Interviewer: The target is a cystatin domain-containing protein from Streptomyces sp. GS7: MAATYFGLKESSKRAGRTNFLGLAEIEKAETRTVAGTMYYIQVKAGESSCKVAEEANWTPEGCGATDPANAKSCTMRVVHRAWQTAAPYELMGGTCKEL

The starting antibody Fv, with heavy (HC) and light (LC) chains each numbered sequentially: VH: EVKLEESGGGLVQPGGSLKLSCAASGFDIYDYQTSWVRQTPDKRLELVAATARKTGNKYYPDSVKGRFTISRDRAKNTLYLQMSSLKSEDTAMYYCTRGHGFNDNVFEYWGQGTLVTVSA VL: DIVMTQSQKFMSTSVGDRVTVTCKASQNIQDWLAWYQQKPGQSPKGLIYSADDRFSGVPDRFIGSGSGTDFTLTISNVQSGDLAEYFCQQSYGLIPTFGAGTKLELK

Folding the sequences together gives this model.
């Protein structure tokens, strides 16, 4: 879950969105051991009501997709390094920018 | 316009050291993955170092780990590759690259390259 | 490491032809595959990313396809400027790896 939420938030920032992409459904998640853990995540996501500029107010309960029936599939790769407590997640790419 | 200009290549003896520079313009080097990719005389391409855009995390293949160090100077908008304990196998054209705006490890822009020759 | 195999080292073609360059991954890499073009004496240039997405400015006669382990780059209406070496590259793992290249030559 944490890797998925990080990935959607970071994808939203890289895409220059005003509102975060919100989770509708996790369709698939796989992991691979690298120097840390690489997550390969497929979700359904759509626009949330939560503004990127107000990230401090973000919550998983309040920032899901507002129209989950019309959410679209996209993928993300997220690296998790538990020993990097200040920035343990890193988005490596995906297709969620295109939503 | 995105531009990448490598320098610092040359002839060096085995066991020697060399520092490559890549002057970047048209983008902030902290906003994109930047990398060094080499092409050996047999034309094979190999990533030798990459640095993540925000975190600055560094990535190396096993072939150079412990011998090469990638670094950045944001004030000069310049990427570096410090090479040490050089071997003949390190002889190659070294390219500086900028990653795709969204997808890391997708090398969108390449410089002209700087030649490193390691020979006794 | 993920090994990328381009089984054809050389391919001969003529201007106007349709040619297909193949690339095989040693494991499932989904669609995380890029293609690069390198003309003689030049740096590599990006053609395709995510298996079938063209970089900006790449003509639509360059067509990428495939997923999983088997990928192709098809060049329709080959032009003299397309005579170059073509490399595939996986971006699935933390450390990307490249195929050995396929050189497209004029008959």
């Amino acid at each position: 879950m944490a890797a998925t939420y990080f990935g959607l938030k970071e994808s939203s920032k890289r895409a220059g969105r005003t509102n975060f992409l919100g989770l509708a459904e996790i369709e698939k998640a796989e992991t691979r051991t690298v120097a840390g853990t690489m997550y390969y995540i497929q979700v359904k996501a759509g626009e949330s009501s939560c503004k990127v500029a107000e990230e401090a107010n973000w919550t998983p309960e309040g920032c899901g997709a507002t129209d989950p029936a019309n959410a679209k599939s996209c993928t993300m790769r997220v690296v998790h390094r538990a020993w990097q407590t200040a920035a343990p997640y890193e988005l490596m790419g995906g297709t969620c920018k295109e939503l | 316009e995105v531009k990448l200009e490598e320098s610092g290549g040359g002839l060096v003896q085995p066991g020697g050291s060399l520092k490559l520079s890549c002057a970047a313009s048209g983008f902030d080097i902290y906003d994109y993955q930047t990398s060094w990719v080499r092409q050996t005389p047999d034309k094979r391409l190999e990533l030798v170092a990459a640095t993540a855009r925000k975190t600055g995390n560094k990535y190396y293949p096993d072939s150079v780990k412990g011998r090469f160090t990638i670094s950045r100077d944001r004030a000069k908008n310049t990427l570096y590759l410090q090479m040490s304990s050089l071997k003949s196998e390190d002889t190659a054209m070294y390219y500086c690259t900028r990653g795709h705006g969204f997808n890391d490890n997708v090398f969108e822009y390449w410089g002209q390259g700087t030649l490193v020759t390691v020979s006794a | 490491d993920i090994v990328m195999t381009q089984s054809q080292k050389f391919m001969s073609t003529s201007v106007g032809d349709r040619v297909t360059v193949t690339c095989k991954a040693s494991q499932n890499i989904q669609d995380w595959l890029a293609w690069y073009q390198q003309k003689p004496g030049q740096s590599p240039k990006g053609l395709i990313y995510s298996a079938d997405d063209r970089f900006s400015g790449v003509p639509d006669r360059f067509i990428g396809s495939g997923s999983g382990t088997d990928f192709t780059l098809t060049i329709s209406n080959v032009q003299s400027g397309d005579l170059a070496e073509y490399f595939c590259q996986q971006s699935y793992g933390l450390i990307p790896t490249f195929g050995a290249g396929t050189k497209l030559e004029l008959k």

Every structure and effect here is computed, not measured.

Where does HC Gln33Gly/Gly101Val/Asn103Asp stand against the start in predicted binding?

Designer: Ahead, so it becomes the baseline. In CDR-H3, Asn103 hydrogen-bonds to the backbone of target Gly94, whereas Asp103 forms a salt bridge with target Arg77 and rests on Gly93. Val101 adds packing against target Arg14, and position 33 makes no steady contact either way. Engaging those arginines plausibly helps, though the mutations share the credit.

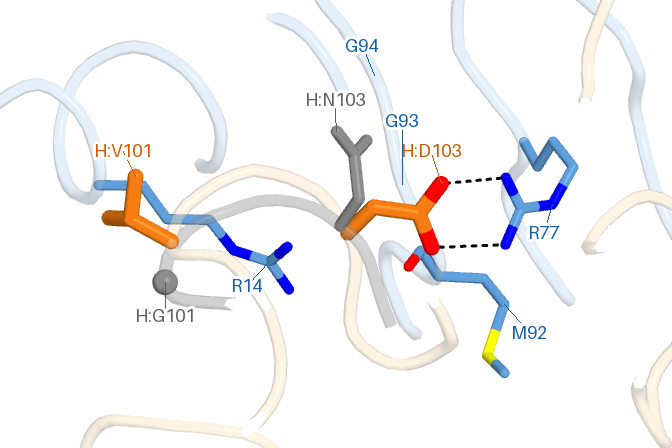
HC Asn103Asp/Gly101Val near target Arg14, Arg77 and Gly93, with old side chains gray, new ones orange and target residues blue. These views use one predicted model apiece and draw its polar contacts as dashes; the description keeps to bonds found in a majority of the models.

Interviewer: Does HC Phe102Arg with LC Tyr92Phe leave predicted binding unchanged?

Designer: Yes, about unchanged, so the baseline stays. HC Arg102 loses phenylalanine's packing on target Ala15 but keeps the backbone hydrogen bond to Gly94. In CDR-L3, Phe92 preserves tyrosine's contacts with target Arg32 and Tyr40, suggesting the hydroxyl is dispensable.

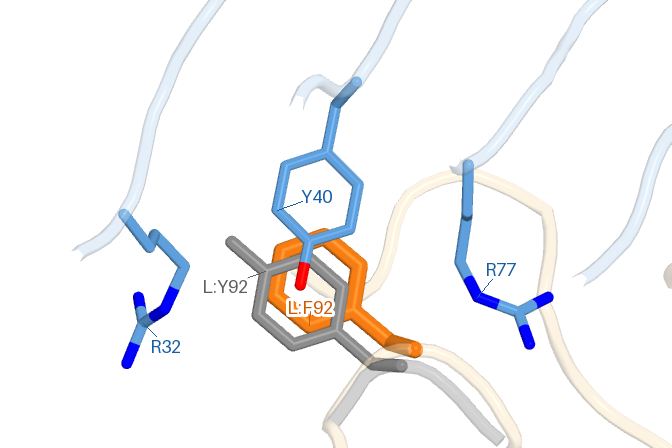
LC Tyr92Phe beside target Arg32 and Tyr40.

Interviewer: Rate HC Asp104Tyr with LC Tyr92Phe/Leu94Val: helps, hurts or neutral?

Designer: Predicted neutral, and not kept. HC Tyr104 removes a negative charge near target Glu90, packs and hydrogen-bonds with Arg14, and retains the backbone bond to Met92. LC Phe92 keeps its contacts, and Val94, like leucine, touches target Val34.

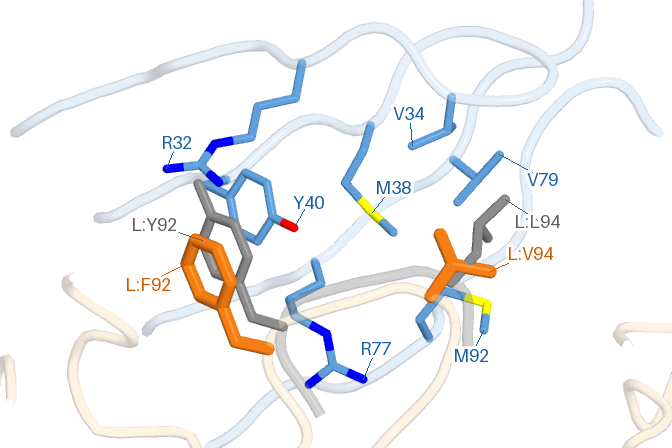
LC Tyr92Phe/Leu94Val near target Arg32, Val34 and Tyr40.

Interviewer: Where does HC Arg53Gln/Asp103Thr stand against the baseline?

Designer: Far behind in the prediction, with no reliable pose to inspect. In the baseline, Arg53 of CDR-H2 leans on target Arg14 despite their like charges. Threonine cannot reproduce Asp103's salt bridge to target Arg77, a possible cause, though neither mutation is isolated.

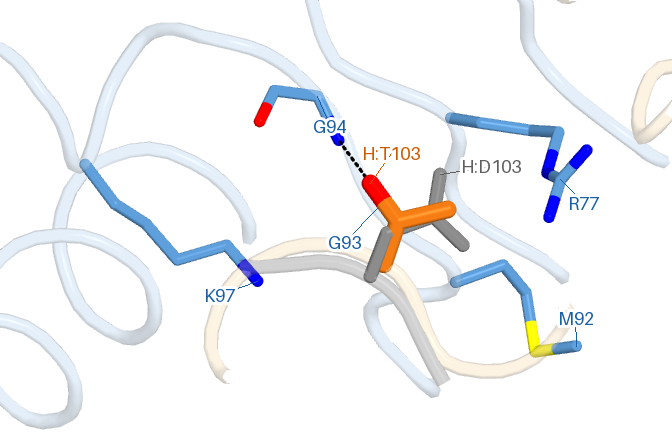
HC Asp103Thr near target Arg77 and Gly93.

Interviewer: Does HC Tyr59Ile with LC Tyr49Glu leave binding unchanged?

Designer: No, predicted binding drops sharply. In CDR-H2, Tyr59 hydrogen-bonds to target Arg81 and Glu90 and packs on Arg81, while isoleucine makes no lasting contact. LC framework Tyr49 only grazes target Thr95, and its replacement puts a negative charge near target Glu98. Lost hydrogen bonds and added repulsion may both matter.

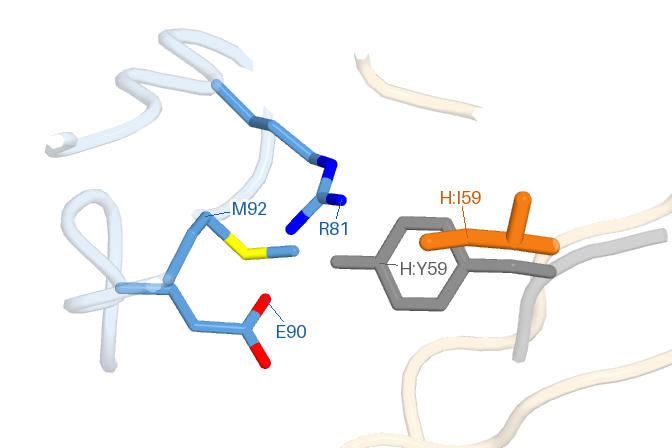
HC Tyr59Ile beside target Arg81 and Glu90.

Interviewer: How would you rate HC Asn57Asp with LC Trp32Glu?

Designer: It is predicted to hurt badly, leaving the binder's placement uncertain. HC Asn57 hydrogen-bonds to target Gln84 and Glu90, where aspartate could be repelled. Trp32 in CDR-L1 covers target Thr75, Met76, Arg77, Gly93 and Gly94, a broad patch that glutamate probably cannot fill.

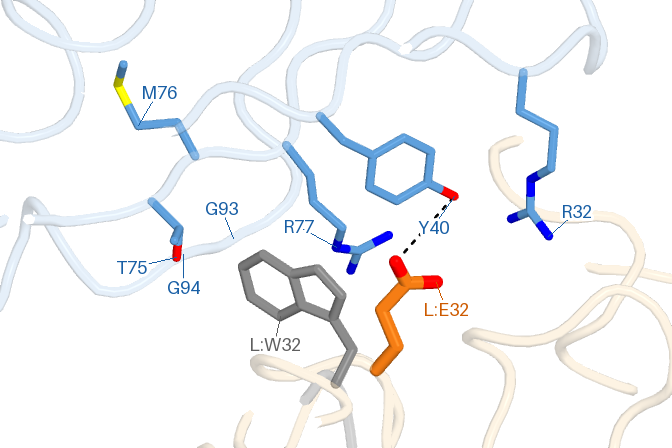
LC Trp32Glu near target Thr75, Met76, Arg77, Gly93 and Gly94.

Interviewer: Where does HC Arg53Ala/Tyr59Lys with LC Tyr49Trp stand?

Designer: Level with the baseline in predicted binding, so it is not kept. HC Ala53 gives up both packing and repulsion with target Arg14. Lys59 loses tyrosine's hydrogen bonds and merely brushes target Met92. Meanwhile LC Trp49 settles against target Thr95, and HC Asp104 gains a salt bridge to Arg14. Gains may offset losses, so Tyr59 is not indispensable.

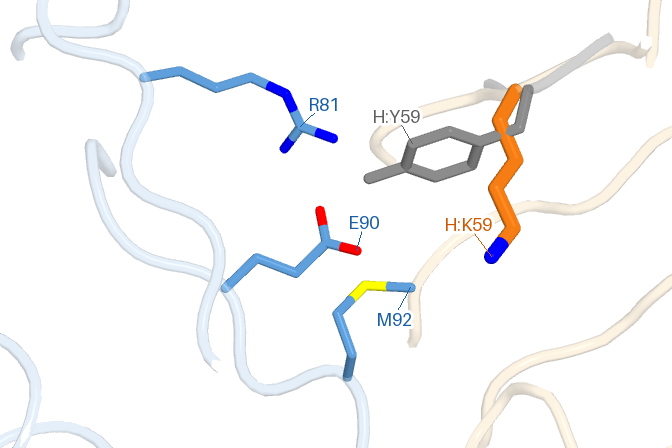
HC Tyr59Lys near target Arg81, Glu90 and Met92.

Interviewer: Is binding unchanged with HC Val101Glu/Asp104Trp?

Designer: No, it is predicted to fall. Valine packs on target Arg14, but Glu101 hardly reaches it despite the complementary charge. Trp104 packs there instead and keeps the backbone bond to target Met92. Since tyrosine is tolerated at 104, I suspect the loss of valine, though tryptophan's bulk could contribute.

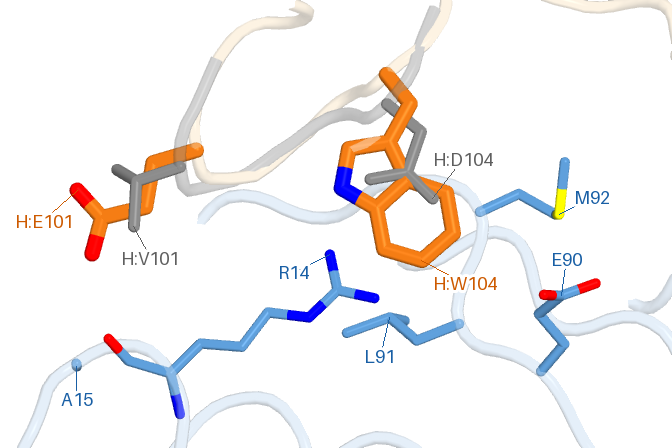
HC Val101Glu/Asp104Trp near target Arg14 and Met92.

Interviewer: Does HC Tyr59Phe/Asp103Ser help, hurt or make no difference?

Designer: It hurts greatly in the prediction, and no trustworthy pose emerges. Phe59 lacks the hydroxyl for bonding to target Arg81 and Glu90, and Ser103 lacks the charge that pairs with target Arg77.

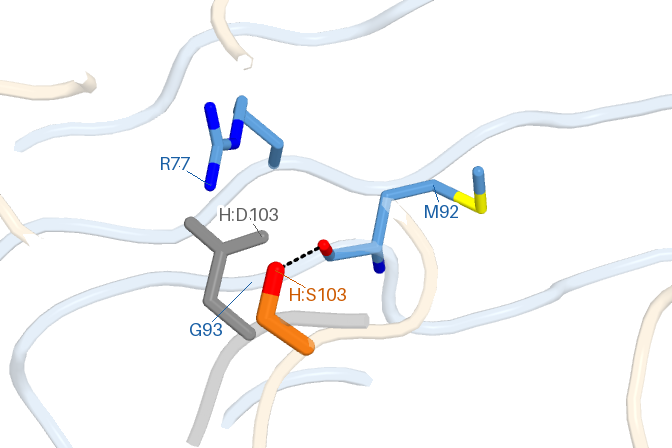
HC Asp103Ser near target Arg77 and Gly93.

Interviewer: And where does HC Tyr59Phe/Asp103Asn stand?

Designer: Far behind, again without a dependable predicted pose. Asparagine has aspartate's shape but no charge. The starting design does dock with Asn103, so Phe59, or weakening both polar sites together, may be responsible.

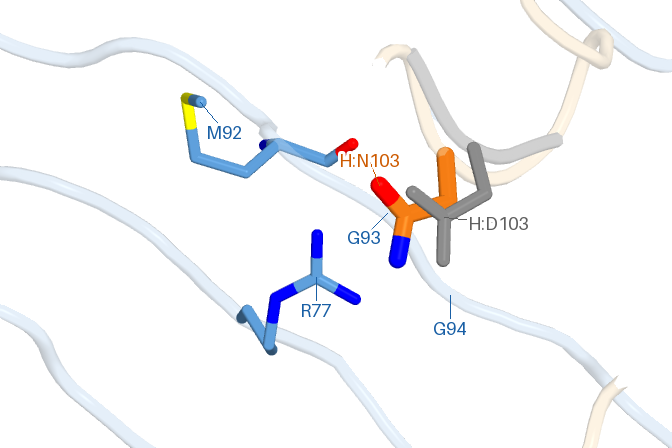
HC Asp103Asn, laid onto the earlier design's pose, near target Arg77 and Gly93.

Interviewer: Does HC Asp103Val with LC Trp32Gln leave binding unchanged?

Designer: Yes, the prediction is about the same, and the baseline stays. HC Val103 loses the salt bridge but still rests on target Gly93. LC Gln32 trades tryptophan's broad coverage for packing and a hydrogen bond with target Arg77. HC Asn105 also bonds to Arg77, and HC Asp104 pairs with target Arg14. Apparently other polar partners can compensate for Asp103.

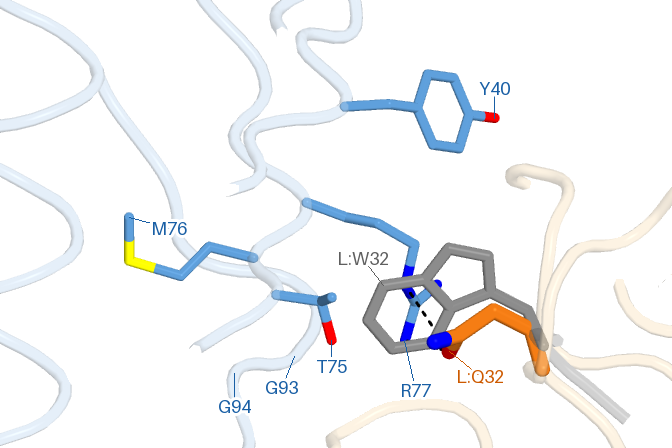
LC Trp32Gln near target Thr75, Arg77 and Gly93.

Interviewer: What is your rating for HC Tyr59His/Phe102Arg?

Designer: Neutral by prediction, so it is set aside. His59 keeps the hydrogen bond to target Arg81 but loses the one to Glu90. Arg102 again gives up target Ala15 while holding the backbone bond to Gly94. The tolerated replacements at 59, histidine and lysine, can both hydrogen-bond, unlike isoleucine and phenylalanine, although each comes with other mutations.

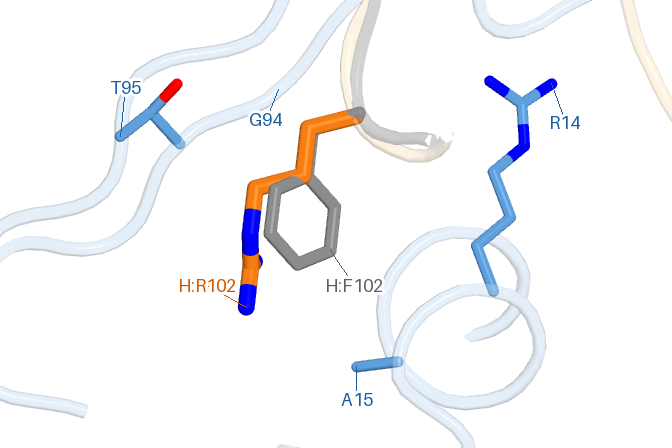
HC Phe102Arg near target Ala15 and Gly94.

Interviewer: Where does HC Gly56Asp/Phe102Met stand?

Designer: Ahead in predicted binding, and it becomes the baseline. Where phenylalanine packs on target Ala15, Met102 reaches Ser11, Arg14 and Ala15, still with the backbone bond to Gly94. Its flexible, nonpolar chain may fit this helix better. Position 56 has no steady contact before or after, but an indirect contribution remains possible.

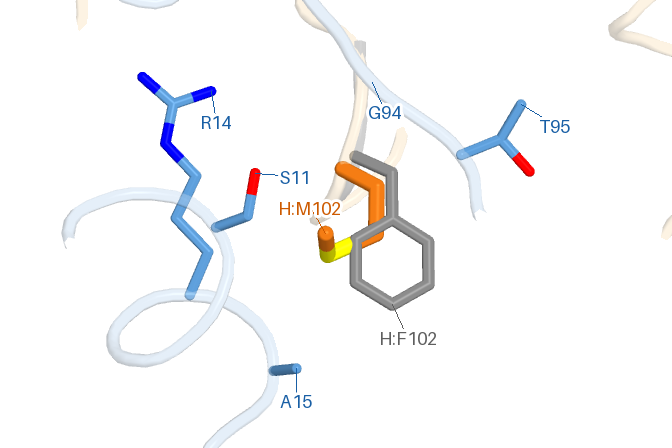
HC Phe102Met beside target Ser11, Arg14, Ala15 and Gly94.

Interviewer: Does HC Gly99Ser with LC Leu94Pro leave binding unchanged?

Designer: No, predicted binding rises, and this mutant is carried forward. LC Pro94 extends leucine's contact with target Val34 to Met38, and may stiffen CDR-L3. HC position 99 has no steady contact either way, yet nearby Val101 gains a backbone hydrogen bond, and Asp104 a salt bridge, to target Arg14. Some contacts go, including LC Tyr92's packing on target Arg32. Either mutation could drive the gain.

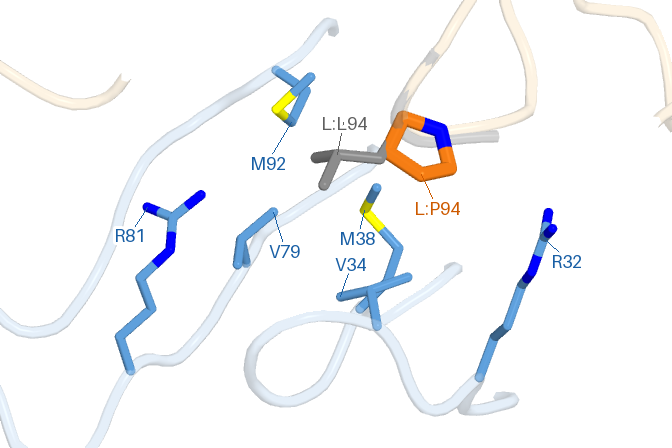
LC Leu94Pro beside target Val34 and Met38.

Interviewer: Rate HC Asn105Tyr with LC Gly93Gln.

Designer: It is predicted to hurt severely. HC Asn105 skims target Arg77 and Met92, and tyrosine packs on Met92. LC position 93 barely meets target Arg32 and Tyr40 with either residue. HC Val101 loses its backbone bond to target Arg14, but the contacts hardly explain so large a drop. Larger side chains may strain the loops.

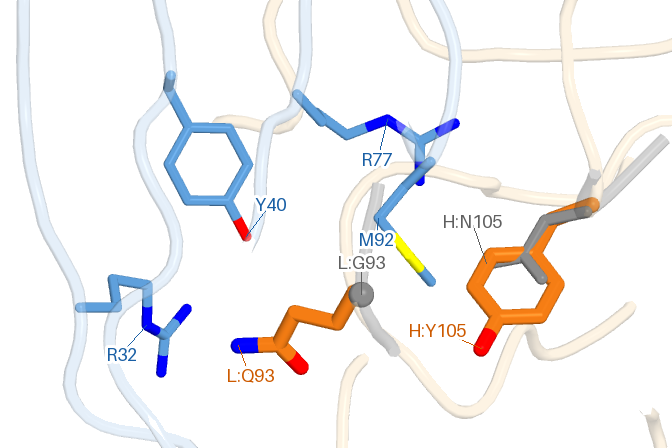
HC Asn105Tyr and LC Gly93Gln near target Arg32, Tyr40, Arg77 and Met92.

Interviewer: Which design is best overall?

Designer: The one carrying HC Gln33Gly/Gly56Asp/Gly99Ser/Gly101Val/Phe102Met/Asn103Asp and LC Leu94Pro. It is predicted to bind far better than the start, with a confidently modelled interface.

Its sequence is: VH: EVKLEESGGGLVQPGGSLKLSCAASGFDIYDYGTSWVRQTPDKRLELVAATARKTDNKYYPDSVKGRFTISRDRAKNTLYLQMSSLKSEDTAMYYCTRSHVMDDNVFEYWGQGTLVTVSA VL: DIVMTQSQKFMSTSVGDRVTVTCKASQNIQDWLAWYQQKPGQSPKGLIYSADDRFSGVPDRFIGSGSGTDFTLTISNVQSGDLAEYFCQQSYGPIPTFGAGTKLELK

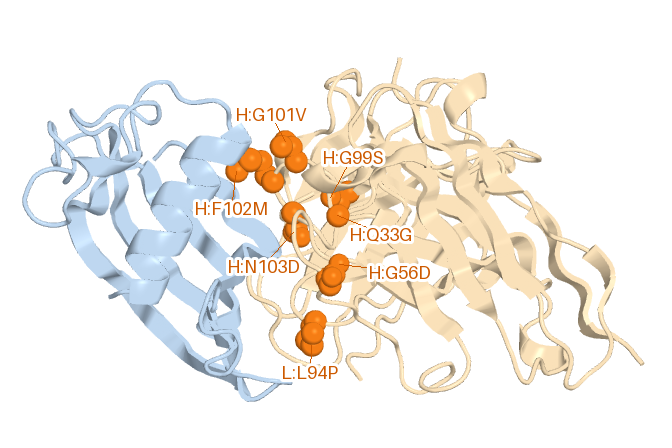
The final complex, with the target pale blue, the binder pale orange and side chains that differ from the start as orange spheres.

Interviewer: What does this target want from a binder?

Designer: The predictions favor nonpolar side chains at HC 101 and 102 against the helix bearing target Arg14, with CDR-H3 backbone bonds to target Met92 and Gly94. They favor polar partners for the target's basic residues: HC Asp103 for Arg77, HC Asp104 for Arg14, and LC Asp52 and Asp53 for Lys97. HC Asn57 and Tyr59 supply hydrogen bonds around target Arg81, Gln84 and Glu90. On the light chain, the favored design lays Trp32 over target Arg77 and Gly93, an aromatic ring at 92 on Tyr40, and proline at 94 on Val34 and Met38.

With the caution that all mutations come in combinations, the predictions argue against nonpolar residues at HC 59, removing Asp103 without another partner for target Arg77, and enlarging HC 105 and LC 93 together. They also disfavor the mutants with new acids at HC 57, HC 101, LC 32 or LC 49, so negative charge seems useful only where it is well placed.